# An antibody Fv against an orphan protein from Pseudoalteromonas tunicata

The target, an orphan protein from Pseudoalteromonas tunicata, had this sequence: MKKTDKKMNTAVIKQLNALCDELTFTLTGFRYVSHTLEAKSTQYAITVLLYFDTPENKDAAQLKKGEIVALIQSLLLPTGLTVNEKEIKWLIE

The starting Fv, with heavy chain (HC) and light chain (LC) each numbered sequentially, was: VH: DVKLVESGGGLVKLGGSLKLSCAASGFDFSDSRMSWVRQTPEKRLELVAVISALSINKYYPDTVKGRFTISRDNAQNTLYLQMSSLKSEDTALYYCARVETQEIQGLDYWGQGTTLTVSS VL: DVVMTQTPLSLPVSLGDQASISCRSSQSLLDSGGETYLHWYLQKPGQSPKLLIYKVSNRFSGVPDRFSGSGSGTDFTLKISRVEAEDLGVYFCSQSDKVNYTFGGGTKLEIK

Backbone model:
Amino acid sequence: MKKTDKKMNTAVIKQLNALCDELTFTLTGFRYVSHTLEAKSTQYAITVLLYFDTPENKDAAQLKKGEIVALIQSLLLPTGLTVNEKEIKWLIE
Amino acid sequence: DVKLVESGGGLVKLGGSLKLSCAASGFDFSDSRMSWVRQTPEKRLELVAVISALSINKYYPDTVKGRFTISRDNAQNTLYLQMSSLKSEDTALYYCARVETQEIQGLDYWGQGTTLTVSS
Amino acid sequence: DVVMTQTPLSLPVSLGDQASISCRSSQSLLDSGGETYLHWYLQKPGQSPKLLIYKVSNRFSGVPDRFSGSGSGTDFTLKISRVEAEDLGVYFCSQSDKVNYTFGGGTKLEIK
């Protein structure tokens, strides 16, 4: 992994740690957040993975999808990464 | 080394106000949940307030809700507790504590505390 | 709020004895994902509480293996296999429910 890729990944991890704390505060059954980061020429493609303990709790959290997507977008804005609903995966641990 | 240092305690009259501070070092404060916990003269431990890393969410037990405000300054690595309408029941040793939110989901590091005494 | 009840309130022991402290919750602490966030703290004289055991049975960093935790549902136990002088203090159990943390009343370990 290139030095610049490591710096970008470190910046993303910091923002996602803060996201993780906010989501564990409000979402029943939320466990953790992870991501994948793919270097593409001069840009990065990110996927954000949200993990829940049960399908029921995951489905309940998706009633707040708009708020959660907006929060992720706000947190990742300083990194220059674009994240919309399609880059966010809702998973069971 | 995780270090939490509380300050601002003192003697305050009934109905008065006081602001506590907690200086944090040795960890990434800006991505950590933080809390205030008090220990009464009877040595019971009671949660006072919790604040999320970005201050988006706060929690207060009913005993202090409406009277106490938790806040943080992530640029200064400092946690605050603004207390108002103080009652005799608020007399306690006030601890700043970090909340670990992934593996433990609980209070993993505590400061040494600062004492609030509410007099009549 | 989940009420945590500890027994005994005071536990006098001789050095080298086994000690056992009970903690009971007003409702099951088993969450929807199969986890139980029941923790134990030790407050030595003149000190702040320090995390001892987390999630029922996991020793926190630096905690000697003479400390062990067990239990499930509403009933939990902390055991000290051979009490040493540095184990003196007040033991608290606690539970974590996302943002609300409640504590037992404490058990004072007294060495004769």
């Amino acid at each position: 992994m290139k030095k610049t890729d490591k710096k970008m990944n470190t910046a993303v991890i910091k923002q996602l740690n803060a996201l993780c704390d906010e989501l564990t505060f409000t979402l029943t059954g939320f466990r953790y957040v992870s991501h994948t980061l793919e270097a593409k020429s001069t840009q990065y493609a990110i996927t954000v993975l949200l993990y829940f303990d049960t399908p029921e709790n995951k489905d309940a959290a998706q009633l707040k999808k708009g708020e959660i997507v907006a929060l992720i977008q706000s947190l990742l804005l300083p990194t220059g990464l674009t994240v919309n609903e399609k880059e966010i995966k809702w998973l069971i641990e | 080394d995780v270090k939490l240092v509380e300050s601002g305690g003192g003697l305050v009259k009934l109905g008065g106000s006081l602001k506590l501070s907690c200086a944090a070092s040795g960890f990434d404060f800006s991505d950590s949940r933080m809390s205030w916990v008090r220990q009464t003269p009877e040595k019971r431990l009671e949660l006072v307030a919790v604040i999320s890393a970005l201050s988006i969410n706060k929690y207060y037990p009913d005993t202090v809700k409406g009277r106490f405000t938790i806040s943080r300054d992530n640029a200064q690595n400092t946690l605050y507790l603004q207390m108002s309408s103080l009652k005799s029941e608020d007399t306690a040793l006030y601890y700043c504590a970090r909340v670990e939110t992934q593996e433990i989901q609980g209070l993993d590091y505590w400061g040494q505390g600062t004492t609030l005494t509410v007099s009549s | 709020d989940v009420v945590m009840t500890q027994t005994p309130l005071s536990l006098p022991v001789s050095l080298g004895d086994q000690a056992s402290i009970s903690c009971r919750s007003s409702q099951s602490l088993l969450d929807s994902g199969g986890e139980t966030y029941l923790h134990w703290y030790l407050q030595k004289p003149g000190q702040s509480p320090k995390l001892l055991i987390y999630k029922v049975s996991n020793r926190f960093s630096g905690v000697p293996d003479r400390f062990s935790g067990s239990g499930s549902g509403t009933d939990f136990t902390l055991k000290i296999s051979r009490v040493e002088a540095e184990d003196l203090g007040v033991y608290f159990c606690s539970q974590s429910d996302k943002v609300n943390y409640t504590f037992g009343g404490g058990t004072k370990l007294e060495i004769k």

All structures and binding outcomes here were computed, and none was measured in an assay.

## CDR-H2 and the target helix

With HC I56F and K58F, the Fv was predicted to bind worse than the starting design, which remained the template. HC I56 had rested against target E22, and the phenylalanine kept that contact while reaching target L71. Position 58 only grazed target F25 with either side chain. The added hydrophobic contact brought no net benefit, and the contacts did not explain the decline.

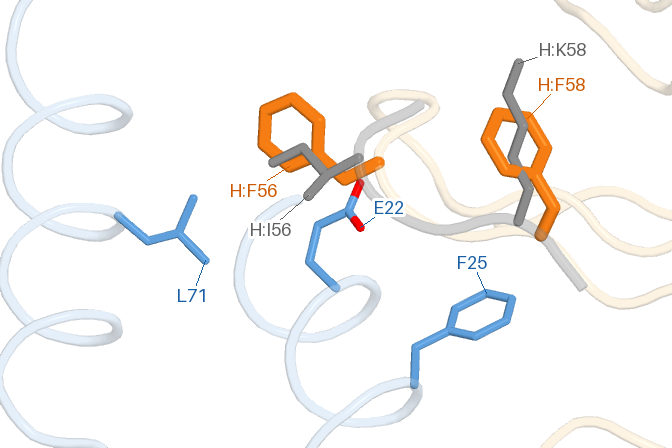
HC I56F and K58F near target E22, F25 and L71, with old side chains in gray, new ones in orange and target residues in blue. Dashes in these pictures mark polar contacts in a single prediction; the text counts only contacts that most of the models share.

What HC L54Y and LC G33K did to predicted binding was weaken it greatly. HC L54 had lain against target A18, E22 and L75, with its backbone hydrogen-bonded to E22, while the LC G33 backbone had bonded to target D53. The variant could not be placed reliably on the target. Both replacements were bulkier, so crowding was plausible at either site.

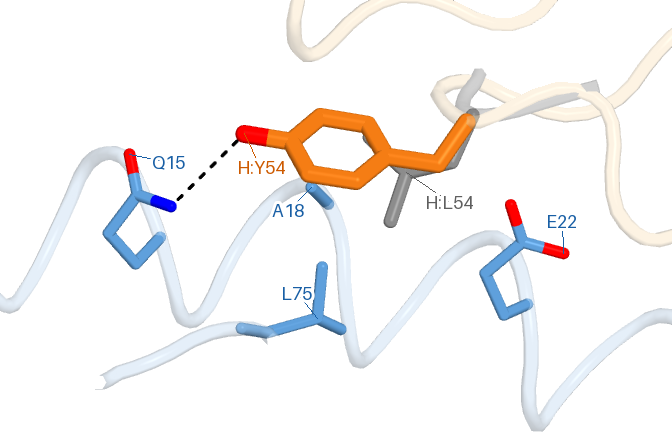
HC L54Y with target Q15, A18, E22 and L75.

When HC L54F and N57I were introduced, predicted binding declined sharply, again without a trustworthy model of the complex. Besides putting a ring in place of the leucine, this variant removed the HC N57 amide, which had hydrogen-bonded to target E22 beside F25. Isoleucine cannot offer that bond, though either mutation could have been responsible.

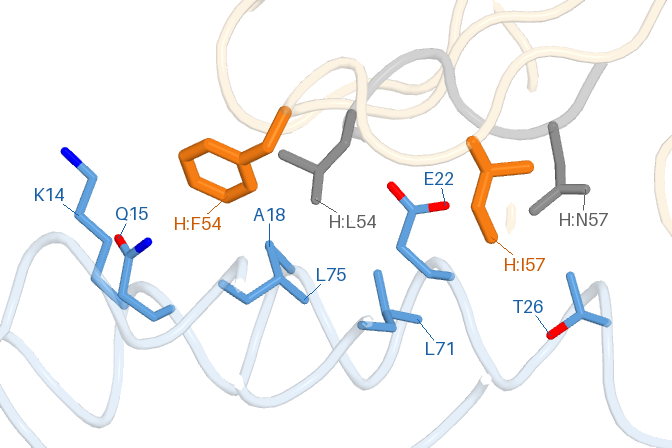
HC L54F and N57I with target residues including A18, E22, T26 and L75.

Due to HC D28Y and N57Q, the modelled interaction was undermined. HC D28, in CDR-H1, had formed a salt bridge with target K14, whereas the tyrosine found no lasting partner. The longer glutamine at 57 touched target F25 and T26 but no longer bonded to E22. Either polar loss might have accounted for the drop.

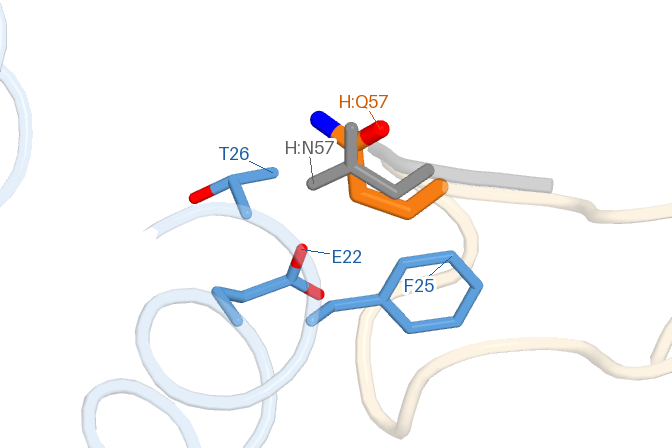
HC N57Q with target E22, F25 and T26.

With HC S52R and T101F, the Fv was expected to bind far worse. HC S52 had hydrogen-bonded to target E22 while tucked against F25, and HC T101, in CDR-H3, had only brushed target D21 and T24. No dependable binding mode emerged. Arginine might seem a natural partner for this acidic patch, but it may have been too large for the serine's place.

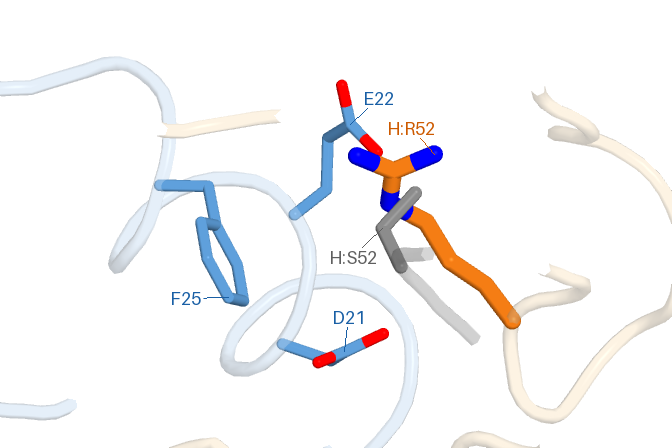
HC S52R with target D21, E22 and F25.

What HC A53N did to predicted binding was strengthen it, and this variant became the template. Like the alanine, the asparagine touched target D21 and hydrogen-bonded to it through the backbone, but it gave up the contact with A18. HC D31 also let go of target N17, and HC L54 lost its backbone bond to E22. A polar side chain may have suited the neighboring carboxylate, though the contacts themselves did not explain the gain.

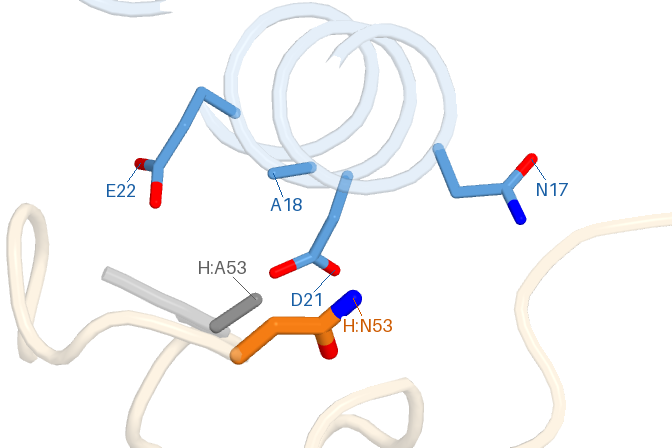
HC A53N with target N17, A18, D21 and E22.

## CDR-L1, target R31 and the helix face

When LC Y37H was introduced into the new template, predicted binding fell steeply. The tyrosine, in CDR-L1, had hydrogen-bonded to R31 on a target strand, while the histidine made no persistent contact with the target. Its shorter side chain probably could not reach as far as the phenolic hydroxyl had.

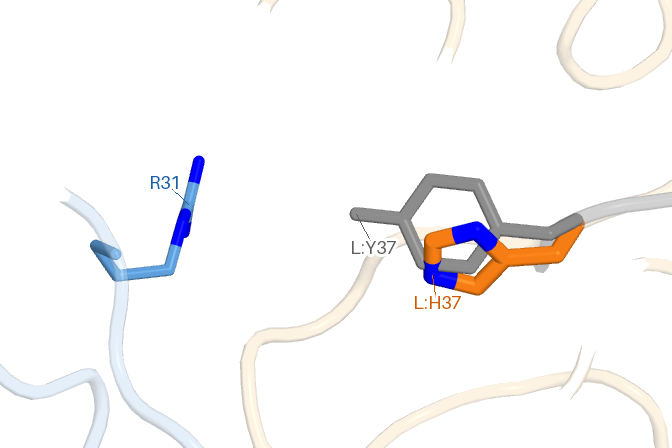
LC Y37H with target R31.

Due to HC S52V, the modelled interaction was severely undermined. Valine sat against target D21 and F25 but lacked the serine's hydrogen bond to E22. New contacts from HC N53 to target A18 and from LC K98 to the target F30 backbone did not compensate. As the only mutation, it showed that this position mattered, presumably because a branched, nonpolar group fitted poorly between acidic residues.

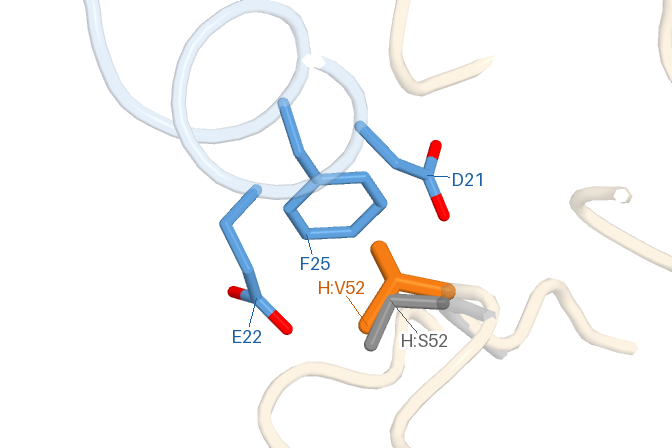
HC S52V with target D21, E22 and F25.

With LC G33V, the Fv was predicted to bind worse. The glycine's backbone bond to target D53 disappeared, and the valine leaned on target R31 instead. LC S32 lost its bond to target N57 while settling against D53, and HC N57 gained a backbone bond to target E22. These shifts suggested that a side chain at 33 disturbed how the loop sat.

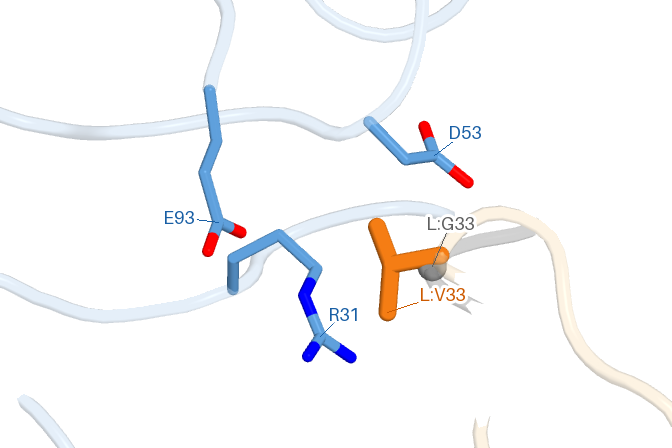
LC G33V with target R31, D53 and E93, the old binder laid onto the new pose.

What HC D28K and LC E35F did to predicted binding was leave it about the same, and neither was kept. In this template HC D28 only skimmed target K14, and the lysine put a like charge nearby. At LC 35, a marginal glutamate contact with target R31 gave way to a ring lying against the arginine. The effects may have cancelled, or both may have been small.

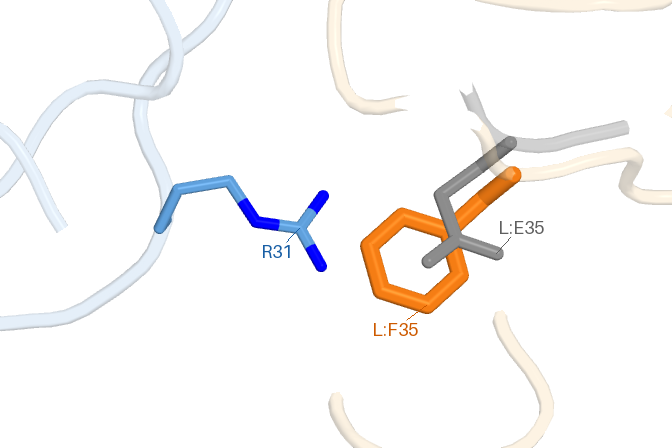
LC E35F with target R31.

## The heavy-chain loops around target A18 to F25

When HC V50I was introduced, predicted binding declined. Both valine and isoleucine, at the base of CDR-H2, touched target F25, so the contacts offered no explanation. Possibly the space beside the ring was already filled, leaving no room for another methylene group.

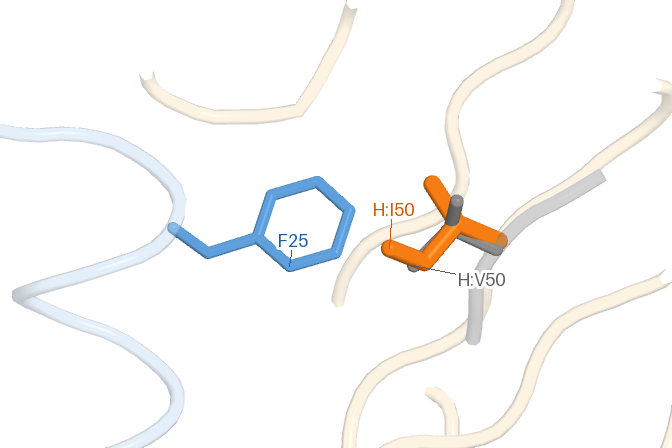
HC V50I with target F25.

Due to HC L54Y and Q102N, the modelled interaction was much weakened. The tyrosine contacted target A18, just as the leucine did in this template. In CDR-H3, shortening glutamine to asparagine removed faint contacts with target C20, T24, R31 and Y32. Every variant with an aromatic residue at HC 54 had fared very poorly, although each carried a second mutation.

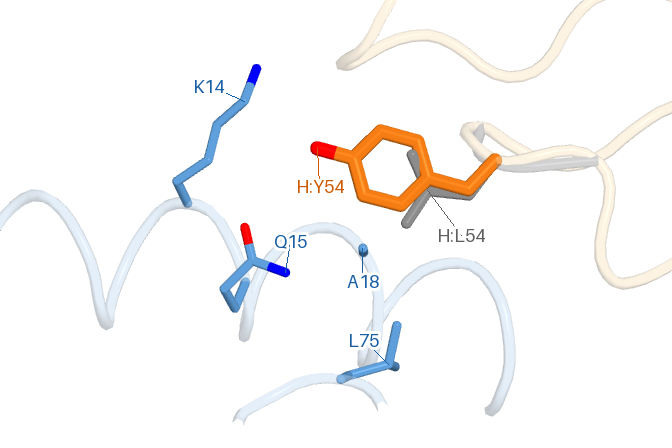
HC L54Y with target K14, Q15, A18 and L75.

With HC N53R and K58T, the Fv was predicted to bind better, and both mutations entered the template. The arginine kept the backbone bond to target D21, added a salt bridge to it and reached A18, while position 58 stayed at the fringe of F25. LC K98 engaged target T24 and the F30 backbone, and HC N57 bonded to the E22 backbone. Meanwhile HC R33 lost its hydrogen bonds to T24 and the D21 backbone, and LC S32 lost its bond to target D53. Charge complementarity was a plausible cause, but the arginine was never tested alone.

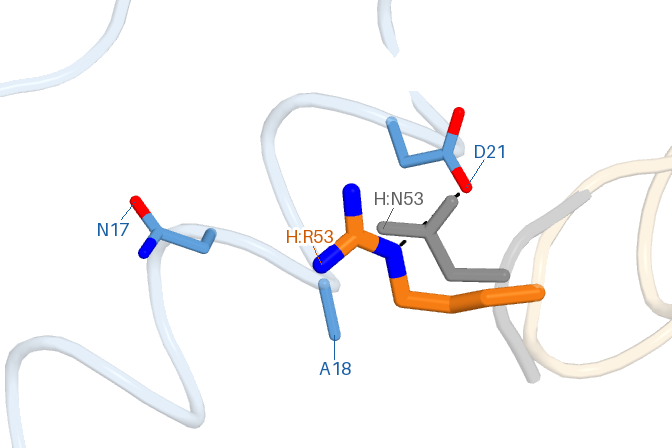
HC N53R with target N17, A18 and D21.

What HC S52T and LC D31G did to predicted binding was weaken it drastically. Threonine preserved the hydrogen bond to target E22 and the contact with F25, while also pressing on D21 and E22. Neither residue at LC 31 held the target steadily. HC R33 and LC S32 regained bonds to the target D21 backbone and D53, respectively, and HC N57 lost its bond to the E22 backbone. Taken with the valine and arginine variants, this suggested that HC 52 had little spare room, though the glycine could also have loosened CDR-L1.

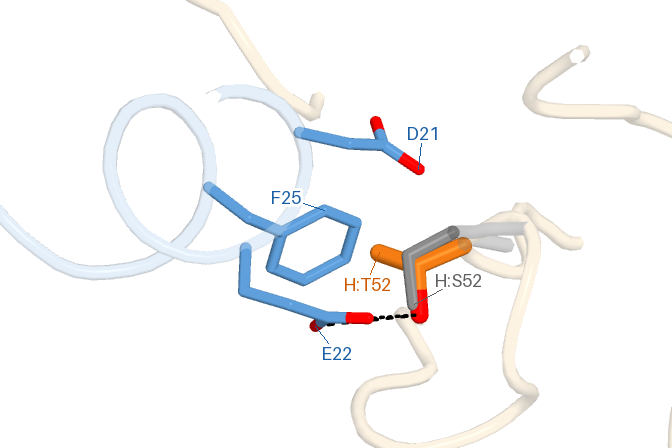
HC S52T with target D21, E22 and F25.

When HC S55A and E100D were introduced, predicted binding improved, and the pair was carried forward. Position 55 was only on the margin of target E22 before and after, and neither acid at 100 made a stable target contact. HC N57 even lost its bond to the E22 backbone. The gain was not evident from the contacts and may have reflected the conformations of CDR-H2 or CDR-H3.

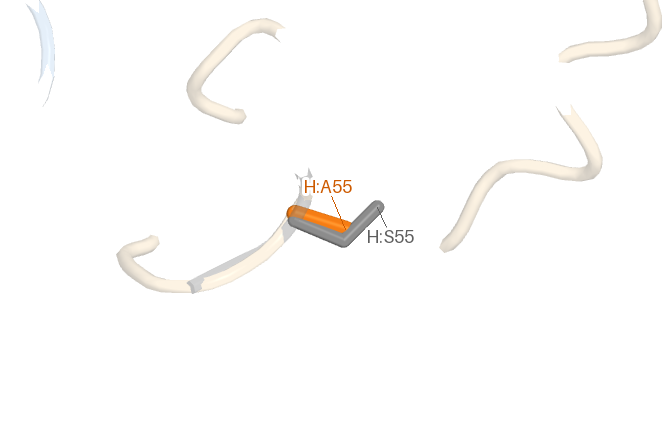
HC S55A, with no target residue close enough to be drawn.

## Salt bridges and the rim of target F25

Due to HC R33Y and LC D31N, the modelled interaction was badly undermined, and the Fv had no well-defined position on the target. In the template, HC R33 formed a salt bridge with target D21 and lay against F25, and LC D31 now formed one with target R31. Neutral replacements could sustain neither charge pair, which probably explained the loss, though their shares could not be separated.

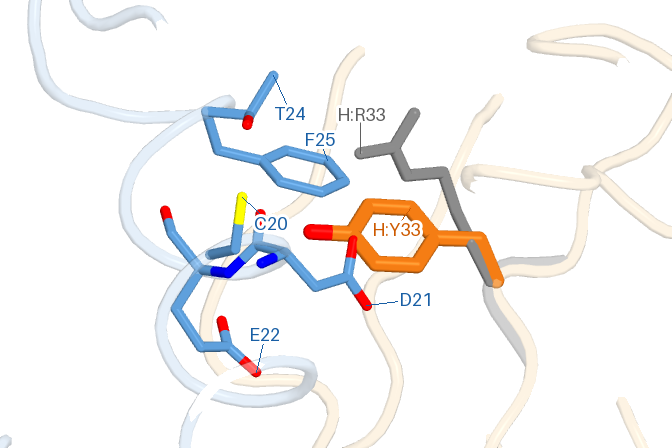
HC R33Y with target C20, D21, E22, T24 and F25, the variant laid onto the earlier design's pose.

With HC R53Q and Y59N, the Fv was expected to bind about equally well, and the template stayed as it was. Glutamine gave up the salt bridge to target D21 but kept the backbone bond and the contacts with A18 and D21. Asparagine at 59 still touched target F25, while HC L54 lost a backbone bond to E22 that had returned in this template. Unless the mutations offset each other, neither the charge at 53 nor the ring at 59 was essential.

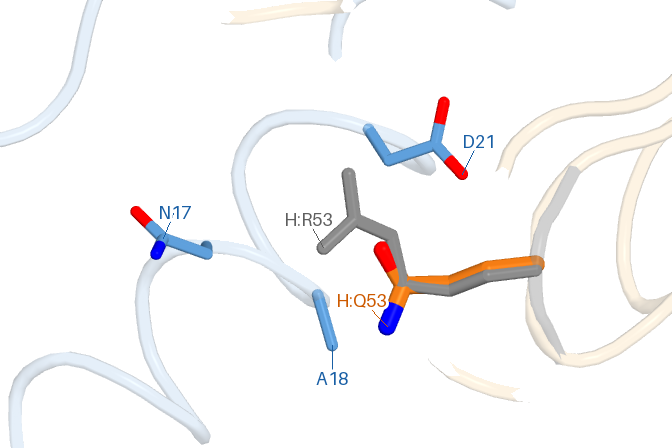
HC R53Q with target N17, A18 and D21.

What LC G33S and V99I did to predicted binding was weaken it. The glycine had been in glancing contact with target R31 and E93, the serine with only R31, and neighboring LC S32 lost its hydrogen bond to R31. In CDR-L3, isoleucine met target F25 as valine had. Either a disturbed CDR-L1 or crowding at F25 would have been consistent with earlier variants.

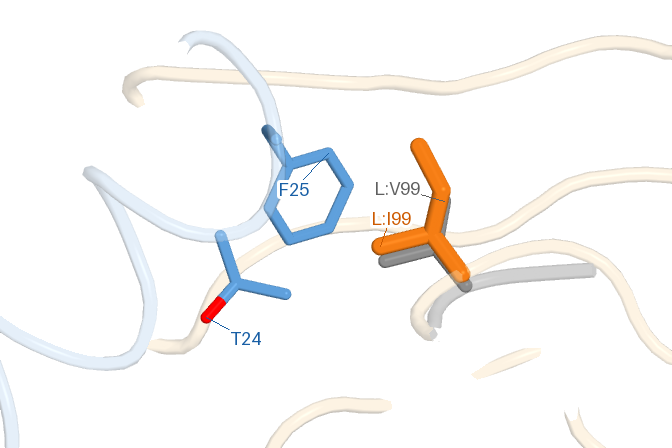
LC V99I with target T24 and F25.

## What the target wants from a binder

The best design was the template that emerged from HC S55A and E100D. It differed from the start by HC A53R, S55A, K58T and E100D, had a confidently modelled interface and was predicted to bind far better.

Its sequence was: VH: DVKLVESGGGLVKLGGSLKLSCAASGFDFSDSRMSWVRQTPEKRLELVAVISRLAINTYYPDTVKGRFTISRDNAQNTLYLQMSSLKSEDTALYYCARVDTQEIQGLDYWGQGTTLTVSS VL: DVVMTQTPLSLPVSLGDQASISCRSSQSLLDSGGETYLHWYLQKPGQSPKLLIYKVSNRFSGVPDRFSGSGSGTDFTLKISRVEAEDLGVYFCSQSDKVNYTFGGGTKLEIK

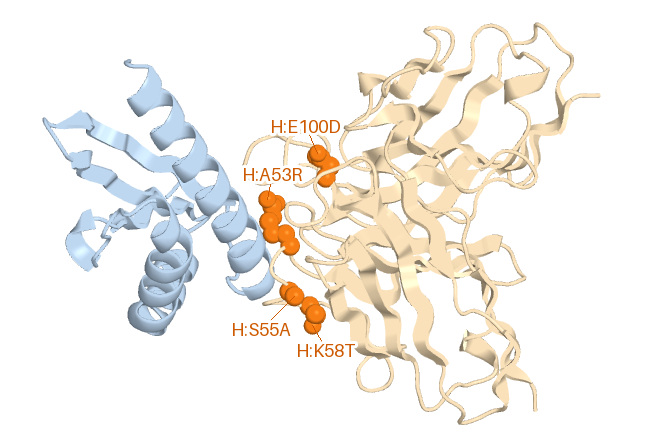
The whole final complex, with the target in pale blue, the binder in pale orange and side chains that differ from the start as orange spheres.

The predictions favored basic and polar partners for the target's acidic helix face. Target D21 paired with HC R33 and R53, although position 53 also did well with a neutral amide. Target E22 took hydrogen bonds from HC S52, N57 and the L54 backbone, with I56 alongside. Serine at 52 was the clearest preference there, as every variant replacing it fared far worse.

Target F25 was surrounded by HC R33, V50, S52, N57 and Y59 and by LC V99. The predictions favored compact valines at HC 50 and, less certainly, LC 99. Target R31 was best served by acidic or hydroxyl-bearing partners in CDR-L1: D31, S32 and, judging from its isolated mutation, Y37. LC K98 reached target T24 and the F30 backbone, while the salt bridge from HC D28 to target K14 appeared more dispensable.

The predictions argued against larger or branched residues at HC 52, extra bulk at HC 50, a side chain at LC 33 and histidine at LC 37. On the weaker evidence of paired mutations, they also disfavored aromatic residues at HC 54 or 56, replacing HC N57, and neutralizing HC R33 and LC D31 together.